# Fitting an antibody to the mite allergen Gly d 2.02

How does an antibody grip a surface where charged and greasy side chains sit side by side? Covering a nonpolar patch is favorable, but covering a charge strips away its water, a cost that a polar partner must repay. Gly d 2.02, a group 2 allergen of the mite Glycyphagus domesticus, poses this problem across its strands and loops.

The target sequence is: GKMKFKDCGKGEVTELDITDCSGDFCVIHRGKPLTLEAKFAANQDTTKATIKVLAKVAGTPIQVPGLETDGCKFVKCPIKKGDPIDFKYTTTVPAILPKVKAEVTAELVGDHGVLACGRFGRQVE

The starting antibody Fv is: VH: QVQLVQSGAEVKKPGASVKVSCKASGYTYNAVKFNWVRQAPRQGLEWMGMIIINFGVTRYAQKFKDRVTMTRDTSTSTVYMELSSLRSEDTAVYYCARTVLPPDSVPIREYWGQGTLVTVSS VL: DIVMTQTPLSLSVTPGQPASISCRSSESLEFLFGMNELYWYLHKPGQPPQLLIYLASNRYSGVPDRFSGSGSGTDFTLKISRVEAEDVGVYYCMQGYEAPYTFGGGTKVEIK

Co-folded model of the target and the binder:
Amino acid sequence: GKMKFKDCGKGEVTELDITDCSGDFCVIHRGKPLTLEAKFAANQDTTKATIKVLAKVAGTPIQVPGLETDGCKFVKCPIKKGDPIDFKYTTTVPAILPKVKAEVTAELVGDHGVLACGRFGRQVE
Amino acid sequence: QVQLVQSGAEVKKPGASVKVSCKASGYTYNAVKFNWVRQAPRQGLEWMGMIIINFGVTRYAQKFKDRVTMTRDTSTSTVYMELSSLRSEDTAVYYCARTVLPPDSVPIREYWGQGTLVTVSS
Amino acid sequence: DIVMTQTPLSLSVTPGQPASISCRSSESLEFLFGMNELYWYLHKPGQPPQLLIYLASNRYSGVPDRFSGSGSGTDFTLKISRVEAEDVGVYYCMQGYEAPYTFGGGTKVEIK
Repeated sequence: GKMKFKDCGKGEVTELDITDCSGDFCVIHRGKPLTLEAKFAANQDTTKATIKVLAKVAGTPIQVPGLETDGCKFVKCPIKKGDPIDFKYTTTVPAILPKVKAEVTAELVGDHGVLACGRFGRQVE
Repeated sequence: QVQLVQSGAEVKKPGASVKVSCKASGYTYNAVKFNWVRQAPRQGLEWMGMIIINFGVTRYAQKFKDRVTMTRDTSTSTVYMELSSLRSEDTAVYYCARTVLPPDSVPIREYWGQGTLVTVSS
Repeated sequence: DIVMTQTPLSLSVTPGQPASISCRSSESLEFLFGMNELYWYLHKPGQPPQLLIYLASNRYSGVPDRFSGSGSGTDFTLKISRVEAEDVGVYYCMQGYEAPYTFGGGTKVEIK
């Protein structure tokens, strides 16, 4: 469902939806699939879209292991400025993650900088 | 109860290295963060770095980045802090602290070692 | 790095009187949705630091109720409603929001 998030770009993301989640925190279950959907308008022409997902655990940003970084597997590249993007990213939650609260920063980066960025909370179980 | 026992006091010469151990009783699989904090004479508390046991992830204060290494031995429930290229300014009491990472607003649990005096003198 | 500024640098307090210590951070310490990663410690010579307040306003187990923490974002306060002789020492705020963690400069509390 729709999630509350903090913008870390220039307001590109209009909606963030995560499978079986809503509101302020999302409880995710290790070893289970989840889908993140973000809607935004492209702010640049770009040939690539690189996915960066960082979890802040105990004040330390950690790149979440085992996640796909090539966003062009999930949207059509090249991207033209002004294109409406419905970015759907499906992954399996890594089983090695600890049972903690984390602030997740999800960022999509193109040839000329950040395409979209959002921060949201999750509890790993 | 839960105890952190640090290795004993050390006297070192400038240029040497010191490795301080911190053994935890009651170590569990829960996410656990170990911090290293020191205090030099007449100085404030100084955070040196940490290790998150579940990930083996370390973070160091910029001041120590090139001289400090923090490691773990999960089989003995022990973490280590090694500081190289010692200077007289490194004379301090070194503390380890274990913090259980809270899943929400439940009470935090934090335990401190007794401190290890490291004296660096020629 | 997040800079933590503590004021005052020292307090000389008559026993039974209140004390107030201020801590300001260079960046917001709010971890998602109102959780502030701000910690208060008391450090006495010859002892490890003692955690007093966690997440800005929660008293740690065994800490007397004369200690209270408040504030959010970048401005935080530790209050001692009635200072006792056992409260003498150096008080530190610390941010746990982003590594590297940083301490404030400390506030020495003495009895006059």

Every structure and outcome here comes from computational prediction, and none has been tested in the laboratory. Residues are numbered sequentially along each chain, not by an antibody scheme. Those marked heavy or light are the antibody's, and the rest are the target's. Each round makes one or more swaps in the working design, the best so far, and is compared with it.

## The light loops, CDR-H1 and CDR-H2

What happens when light F33D/M35D/Y97D puts aspartates into CDR-L1 and CDR-L3? The starting design has no reliable placement on the target, so the old residues have no known partners. The variant ranks just as poorly. Trading large side chains for small acids leaves the placement unsettled, and the swaps are dropped.

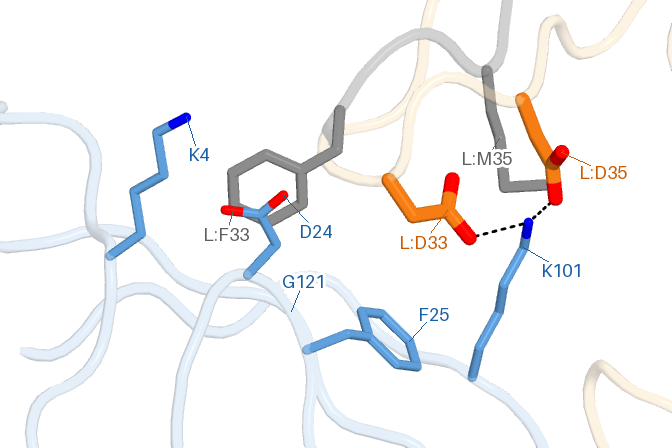
Light F33D/M35D near target Lys4, Phe25 and Lys101, with old side chains in gray, new ones in orange and target residues in blue. Dashes in these pictures mark polar contacts in a single prediction; the text counts only contacts that most of the models share.

Does heavy A31V, which adds a branched side chain to CDR-H1, help when paired with light Y97D? Again, the old contacts are unknown. The predicted effect is nil, and the complex is too uncertain to suggest why. The start remains the working design.

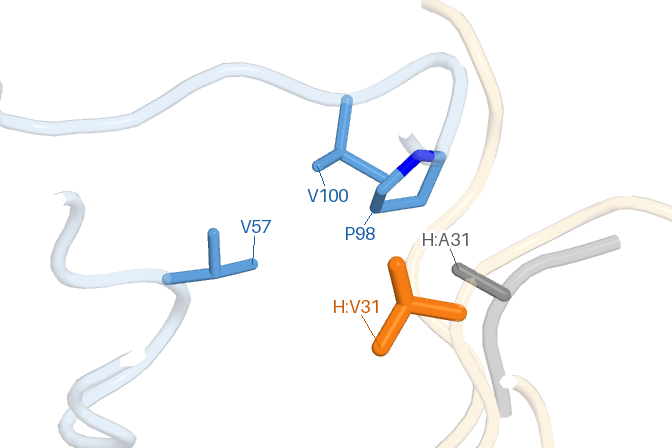
Heavy A31V beside target Val57, Pro98 and Val100.

What about heavy M50L/F55W in CDR-H2, which exchanges a flexible methionine for leucine and enlarges an aromatic ring? Neither old residue has a dependable contact. This variant ranks no better than the start. Reshaping these nonpolar side chains yields no settled pose, and neither swap is kept.

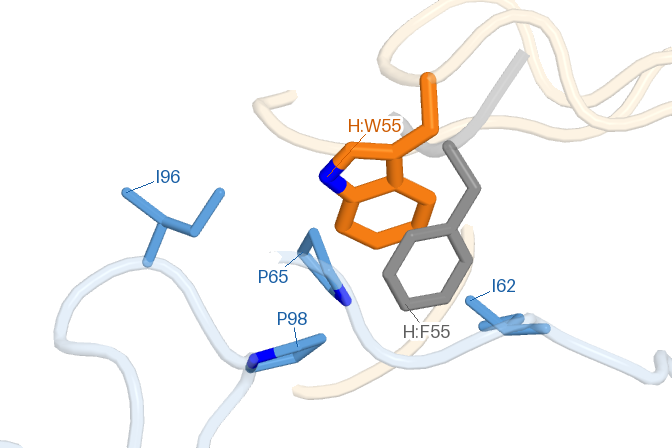
Heavy F55W near target Ile62, Pro65, Ile96 and Pro98, with the old binder laid onto the new pose.

How does light M35D fare alone, replacing a CDR-L1 methionine whose partners are unknown? The ranking stays equally poor. An acid at this position is evidently not enough to locate the antibody on the target, so the methionine stays.

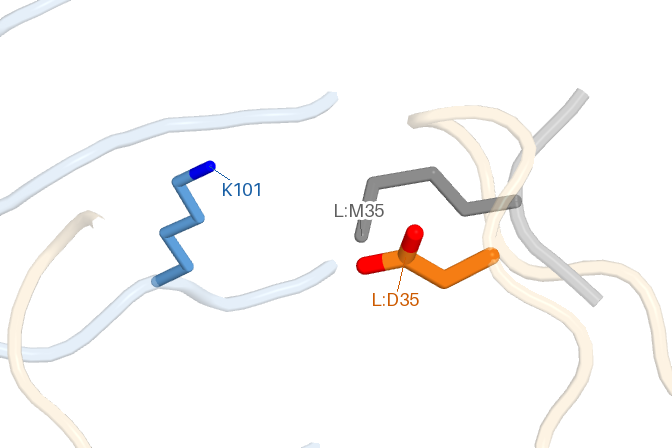
Light M35D with target Lys101.

Can heavy A31W with light M35Q/G96N change the picture? These swaps put a large ring in CDR-H1 and amides in CDR-L1 and CDR-L3, all at positions without established contacts. Predicted binding is as poor as before. There is still no trustworthy interface to interpret, and the working design is unchanged.

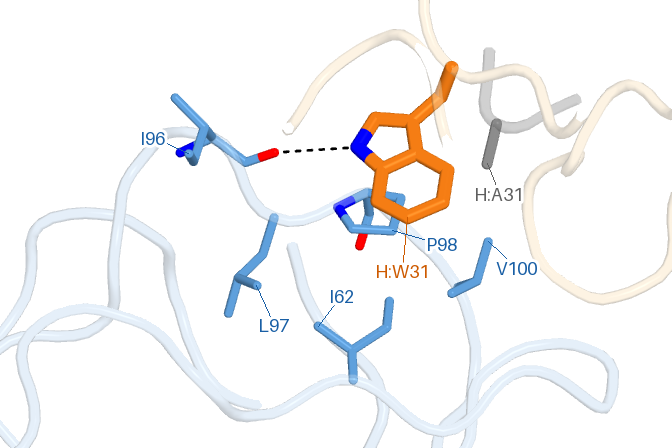
Heavy A31W among target Ile62, Ile96, Leu97, Pro98 and Val100.

## CDR-H3 and the light loops

What follows from heavy P103T in CDR-H3 together with light F33D in CDR-L1? The outgoing proline and phenylalanine have no assignable partners. The variant ranks far better and becomes the working design.

The antibody now takes a definite position. Heavy Thr103 rests against Val100 and Gln123, while light Asp33 touches Phe25 and forms a salt bridge with Lys101. Replacing proline may free the loop's backbone, and the aspartate plausibly anchors the lysine's positive charge. Neither swap can claim the gain alone: light F33D did not help in the first round, though there it came with two other acids.

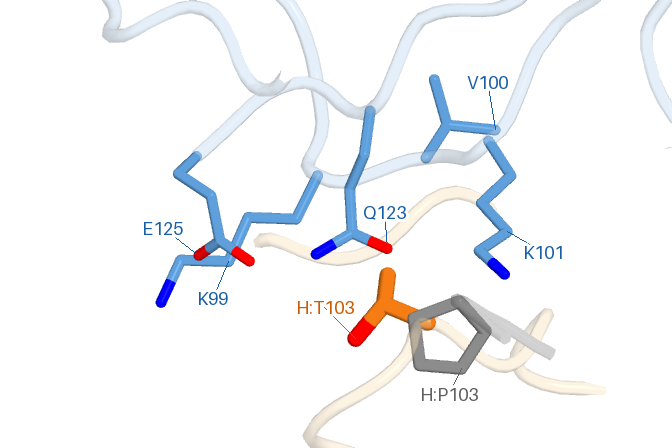
Heavy P103T with target Lys99, Val100, Lys101, Gln123 and Glu125.

Is anything gained by heavy N30G with light F31E? Heavy Asn30 only grazes Pro98 and Lys99, and light Phe31 lies against Glu103. The design is predicted to bind about as well as before, and the swaps are set aside. Heavy Gly30 keeps the same faint contacts. Light Glu31 forms a salt bridge with Lys56 but also sits near Glu103, so attraction and repulsion may cancel.

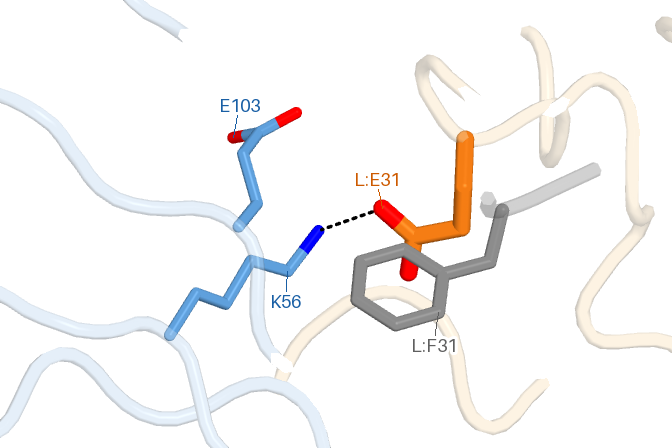
Light F31E with target Lys56 and Glu103.

How does CDR-L3 respond to light G96S/Y97D? Light Gly96 just brushes Ala58 and Gly59, as light Tyr97 does Lys56 and Gly59. The ranking hardly moves, so the working design stands. Light Ser96 remains peripheral, while light Asp97 gains a salt bridge and a backbone hydrogen bond to Lys56. Losses elsewhere may offset these, since heavy Met50, heavy Ile52 and light Met35 come away from Ala58, Thr60 and Lys101, respectively.

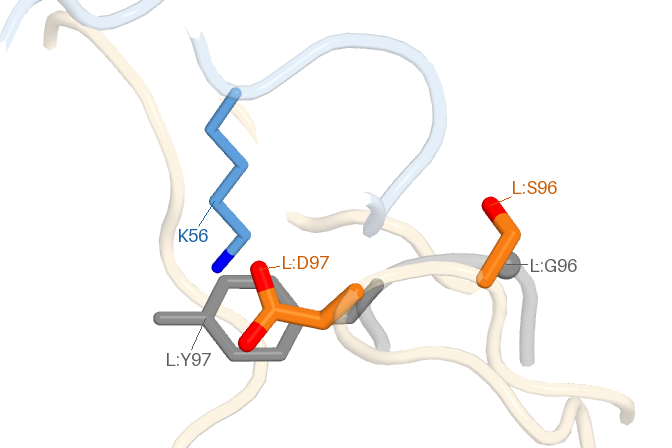
Light G96S/Y97D with target Lys56.

Does an added hydroxyl matter, as light F31Y modifies the ring that lies against Glu103? The predicted effect is roughly neutral, and the swap is not carried forward. Light Tyr31 reaches Lys56 as well as Glu103, but neighboring light Leu32 loses its packing on Ala102 and Glu103. Together with other small shifts, this looks like a redistribution of contacts with little net benefit.

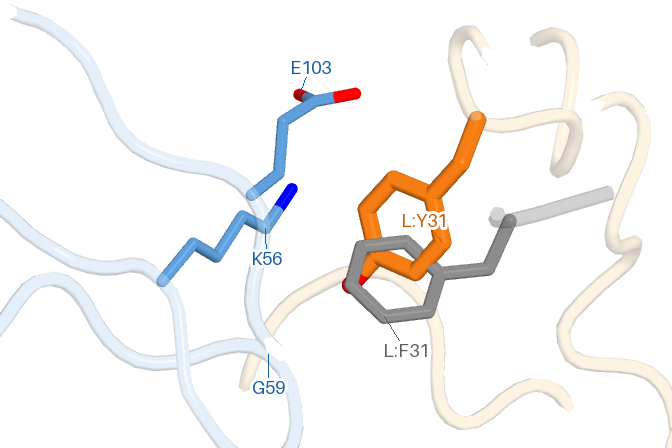
Light F31Y near target Lys56, Gly59 and Glu103.

What if CDR-H3 becomes more polar through heavy T103S/S105D? Heavy Thr103 sits against Val100 and Gln123, and heavy Ser105 scarcely reaches Glu125. This variant is predicted to bind more weakly and is dropped.

Heavy Ser103 hydrogen bonds to Gln123, and heavy Asp105 forms a salt bridge with Lys99. However, the threonine's packing disappears, as do the backbone hydrogen bonds joining heavy Tyr29 and heavy Ala31 to Lys99. The missing methyl group may matter, or the new acid may draw Lys99 out of register. Either way, new polar contacts need not repay the ones they displace.

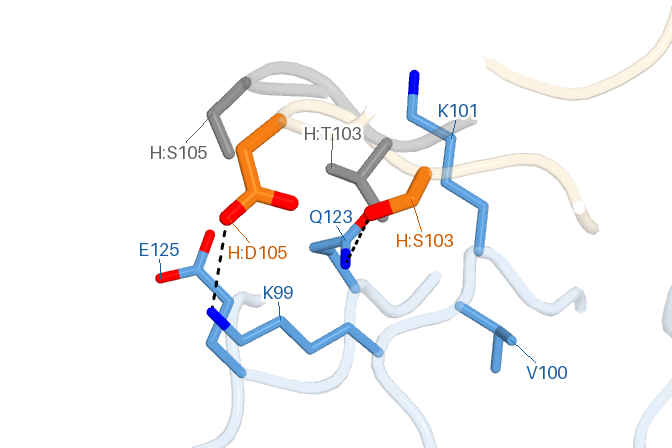
Heavy T103S/S105D near target Lys99, Val100, Gln123 and Glu125.

Would a more aromatic CDR-L1, made by light F31W/D33F, suit this surface? Light Phe31 contacts Glu103, while light Asp33 touches Phe25 and pairs with Lys101. The result ranks far worse and is discarded. The antibody no longer has a reliable placement. Loss of the salt bridge is a likely cause, since light position 31 has tolerated other changes, but the bulky tryptophan could also contribute.

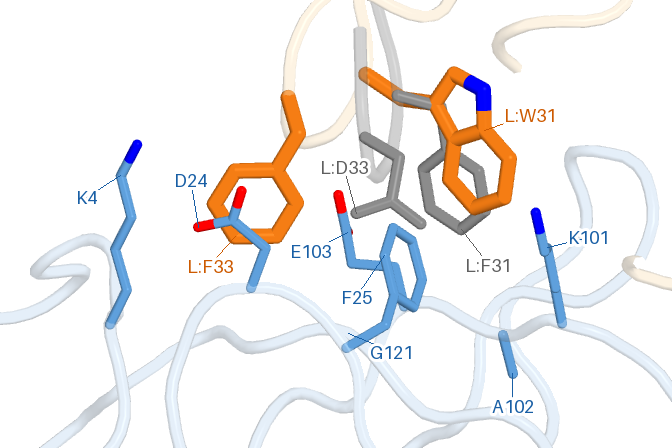
Light F31W/D33F near target Phe25, Lys101 and Glu103, with the old binder laid onto the new pose.

## CDR-H1, CDR-H2 and their light-chain partners

What comes of heavy N30Y/A31V combined with light F31R? Heavy Asn30 skims Pro98 and Lys99. Heavy Ala31 nestles against Pro98 and Val100 and makes a backbone hydrogen bond with Lys99, and light Phe31 meets Glu103. The predicted effect is positive, and all three swaps enter the working design.

Heavy Tyr30 now packs against Lys99, whose long hydrocarbon stem can suit an aromatic ring. Heavy Val31 adds contact with target Val57 but gives up the backbone bond. Light Arg31 lies near the like charge of Lys101, which does not explain a gain. The benefit may come from the tyrosine or from nearby adjustments, such as heavy Asp104 settling against Lys101 and light Leu32 against Arg119.

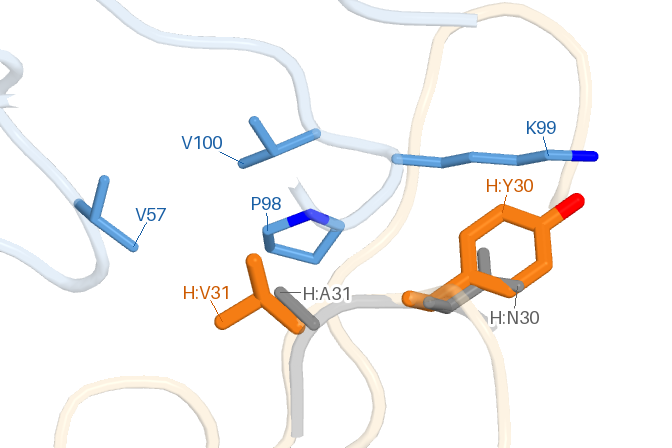
Heavy N30Y/A31V with target Val57, Pro98, Lys99 and Val100.

How do heavy V57W and light Y97E fare together? Heavy Val57 in CDR-H2 touches Ile62, and light Tyr97 makes a backbone hydrogen bond to Lys56. The design is predicted to bind far worse, so both swaps are dropped. No dependable pose survives. An acid at light position 97 was tolerated earlier, which points tentatively to tryptophan crowding Ile62, although that acid was shorter and sat in a different background.

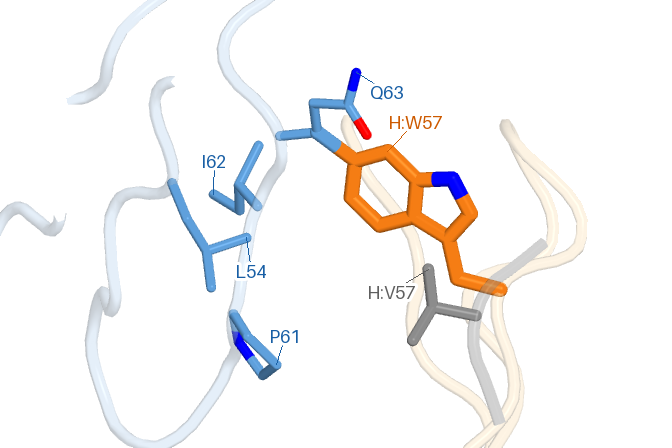
Heavy V57W near target Leu54, Pro61, Ile62 and Gln63, with the old binder laid onto the new pose.

What does heavy V31A do, restoring alanine where the valine touches target Val57, Pro98 and Val100? It ranks slightly better and becomes the working design. Heavy Ala31 keeps its contacts with Pro98 and Val100 and regains the backbone bond with Lys99. Heavy Ile52 also picks up target Val57 and Thr60, and heavy Ser105 hydrogen bonds to Glu125. The smaller side chain probably lets the backbones approach. This suggests that the earlier gain came from heavy N30Y, light F31R or both.

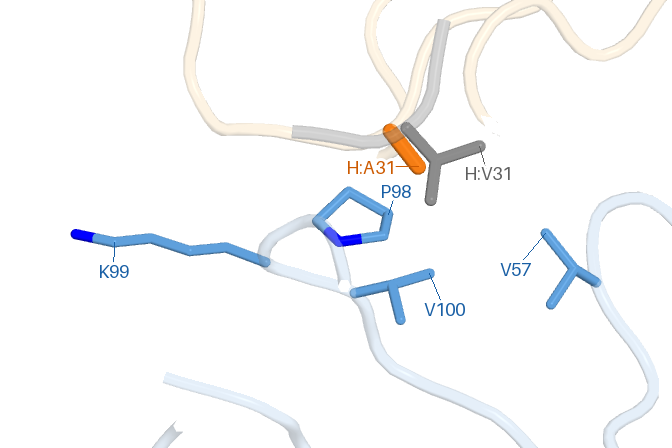
Heavy V31A beside target Val57, Pro98, Lys99 and Val100.

## The whole interface

The best design of the series carries heavy N30Y/P103T and light F31R/F33D. It ranks far better than the start, and its interface is predicted with confidence.

Its sequence is: VH: QVQLVQSGAEVKKPGASVKVSCKASGYTYYAVKFNWVRQAPRQGLEWMGMIIINFGVTRYAQKFKDRVTMTRDTSTSTVYMELSSLRSEDTAVYYCARTVLPTDSVPIREYWGQGTLVTVSS VL: DIVMTQTPLSLSVTPGQPASISCRSSESLERLDGMNELYWYLHKPGQPPQLLIYLASNRYSGVPDRFSGSGSGTDFTLKISRVEAEDVGVYYCMQGYEAPYTFGGGTKVEIK

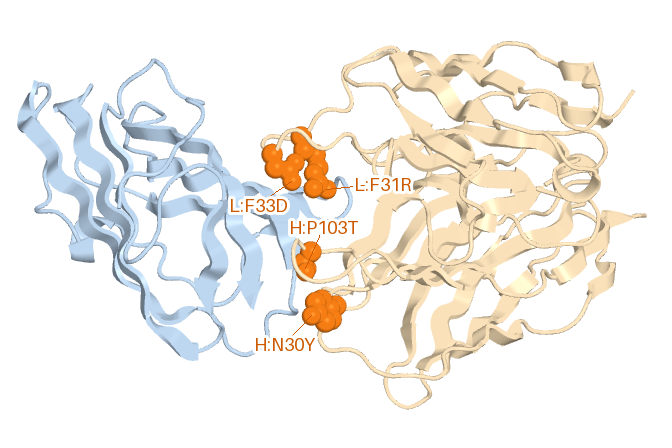
The final complex, with the target in pale blue, the antibody in pale orange and side chains that differ from the start as orange spheres.

The predictions favor a binder that lies close along Pro98, Lys99 and Val100. Heavy Tyr29 and heavy Ala31 pair with the backbone of Lys99, with alanine slightly preferred to valine, while heavy Tyr30 packs against the same lysine. Beside them, the nonpolar heavy residues Met50, Ile52, Phe55 and Val57 cover a patch that includes Ala58, Thr60, Ile62 and Leu97. CDR-L3 adds hydrogen bonds to Lys56, Ala58 and Gly59.

Around Lys101, the favored design supplies acids, light Asp33 and heavy Asp104. A compact threonine at heavy position 103 fits against Val100 and Gln123, and light Leu32 packs by Arg119 and Phe120. Light position 31 is more permissive, accepting phenylalanine, tyrosine or either charge.

The predictions argue against trading the light Asp33 for a ring, enlarging heavy Val57 to tryptophan, or exchanging CDR-H3 packing for extra polar contacts, though each warning rests on swaps made in pairs. Added salt bridges bring no predicted gain here when they come with a neighboring like charge or with lost packing and backbone bonds.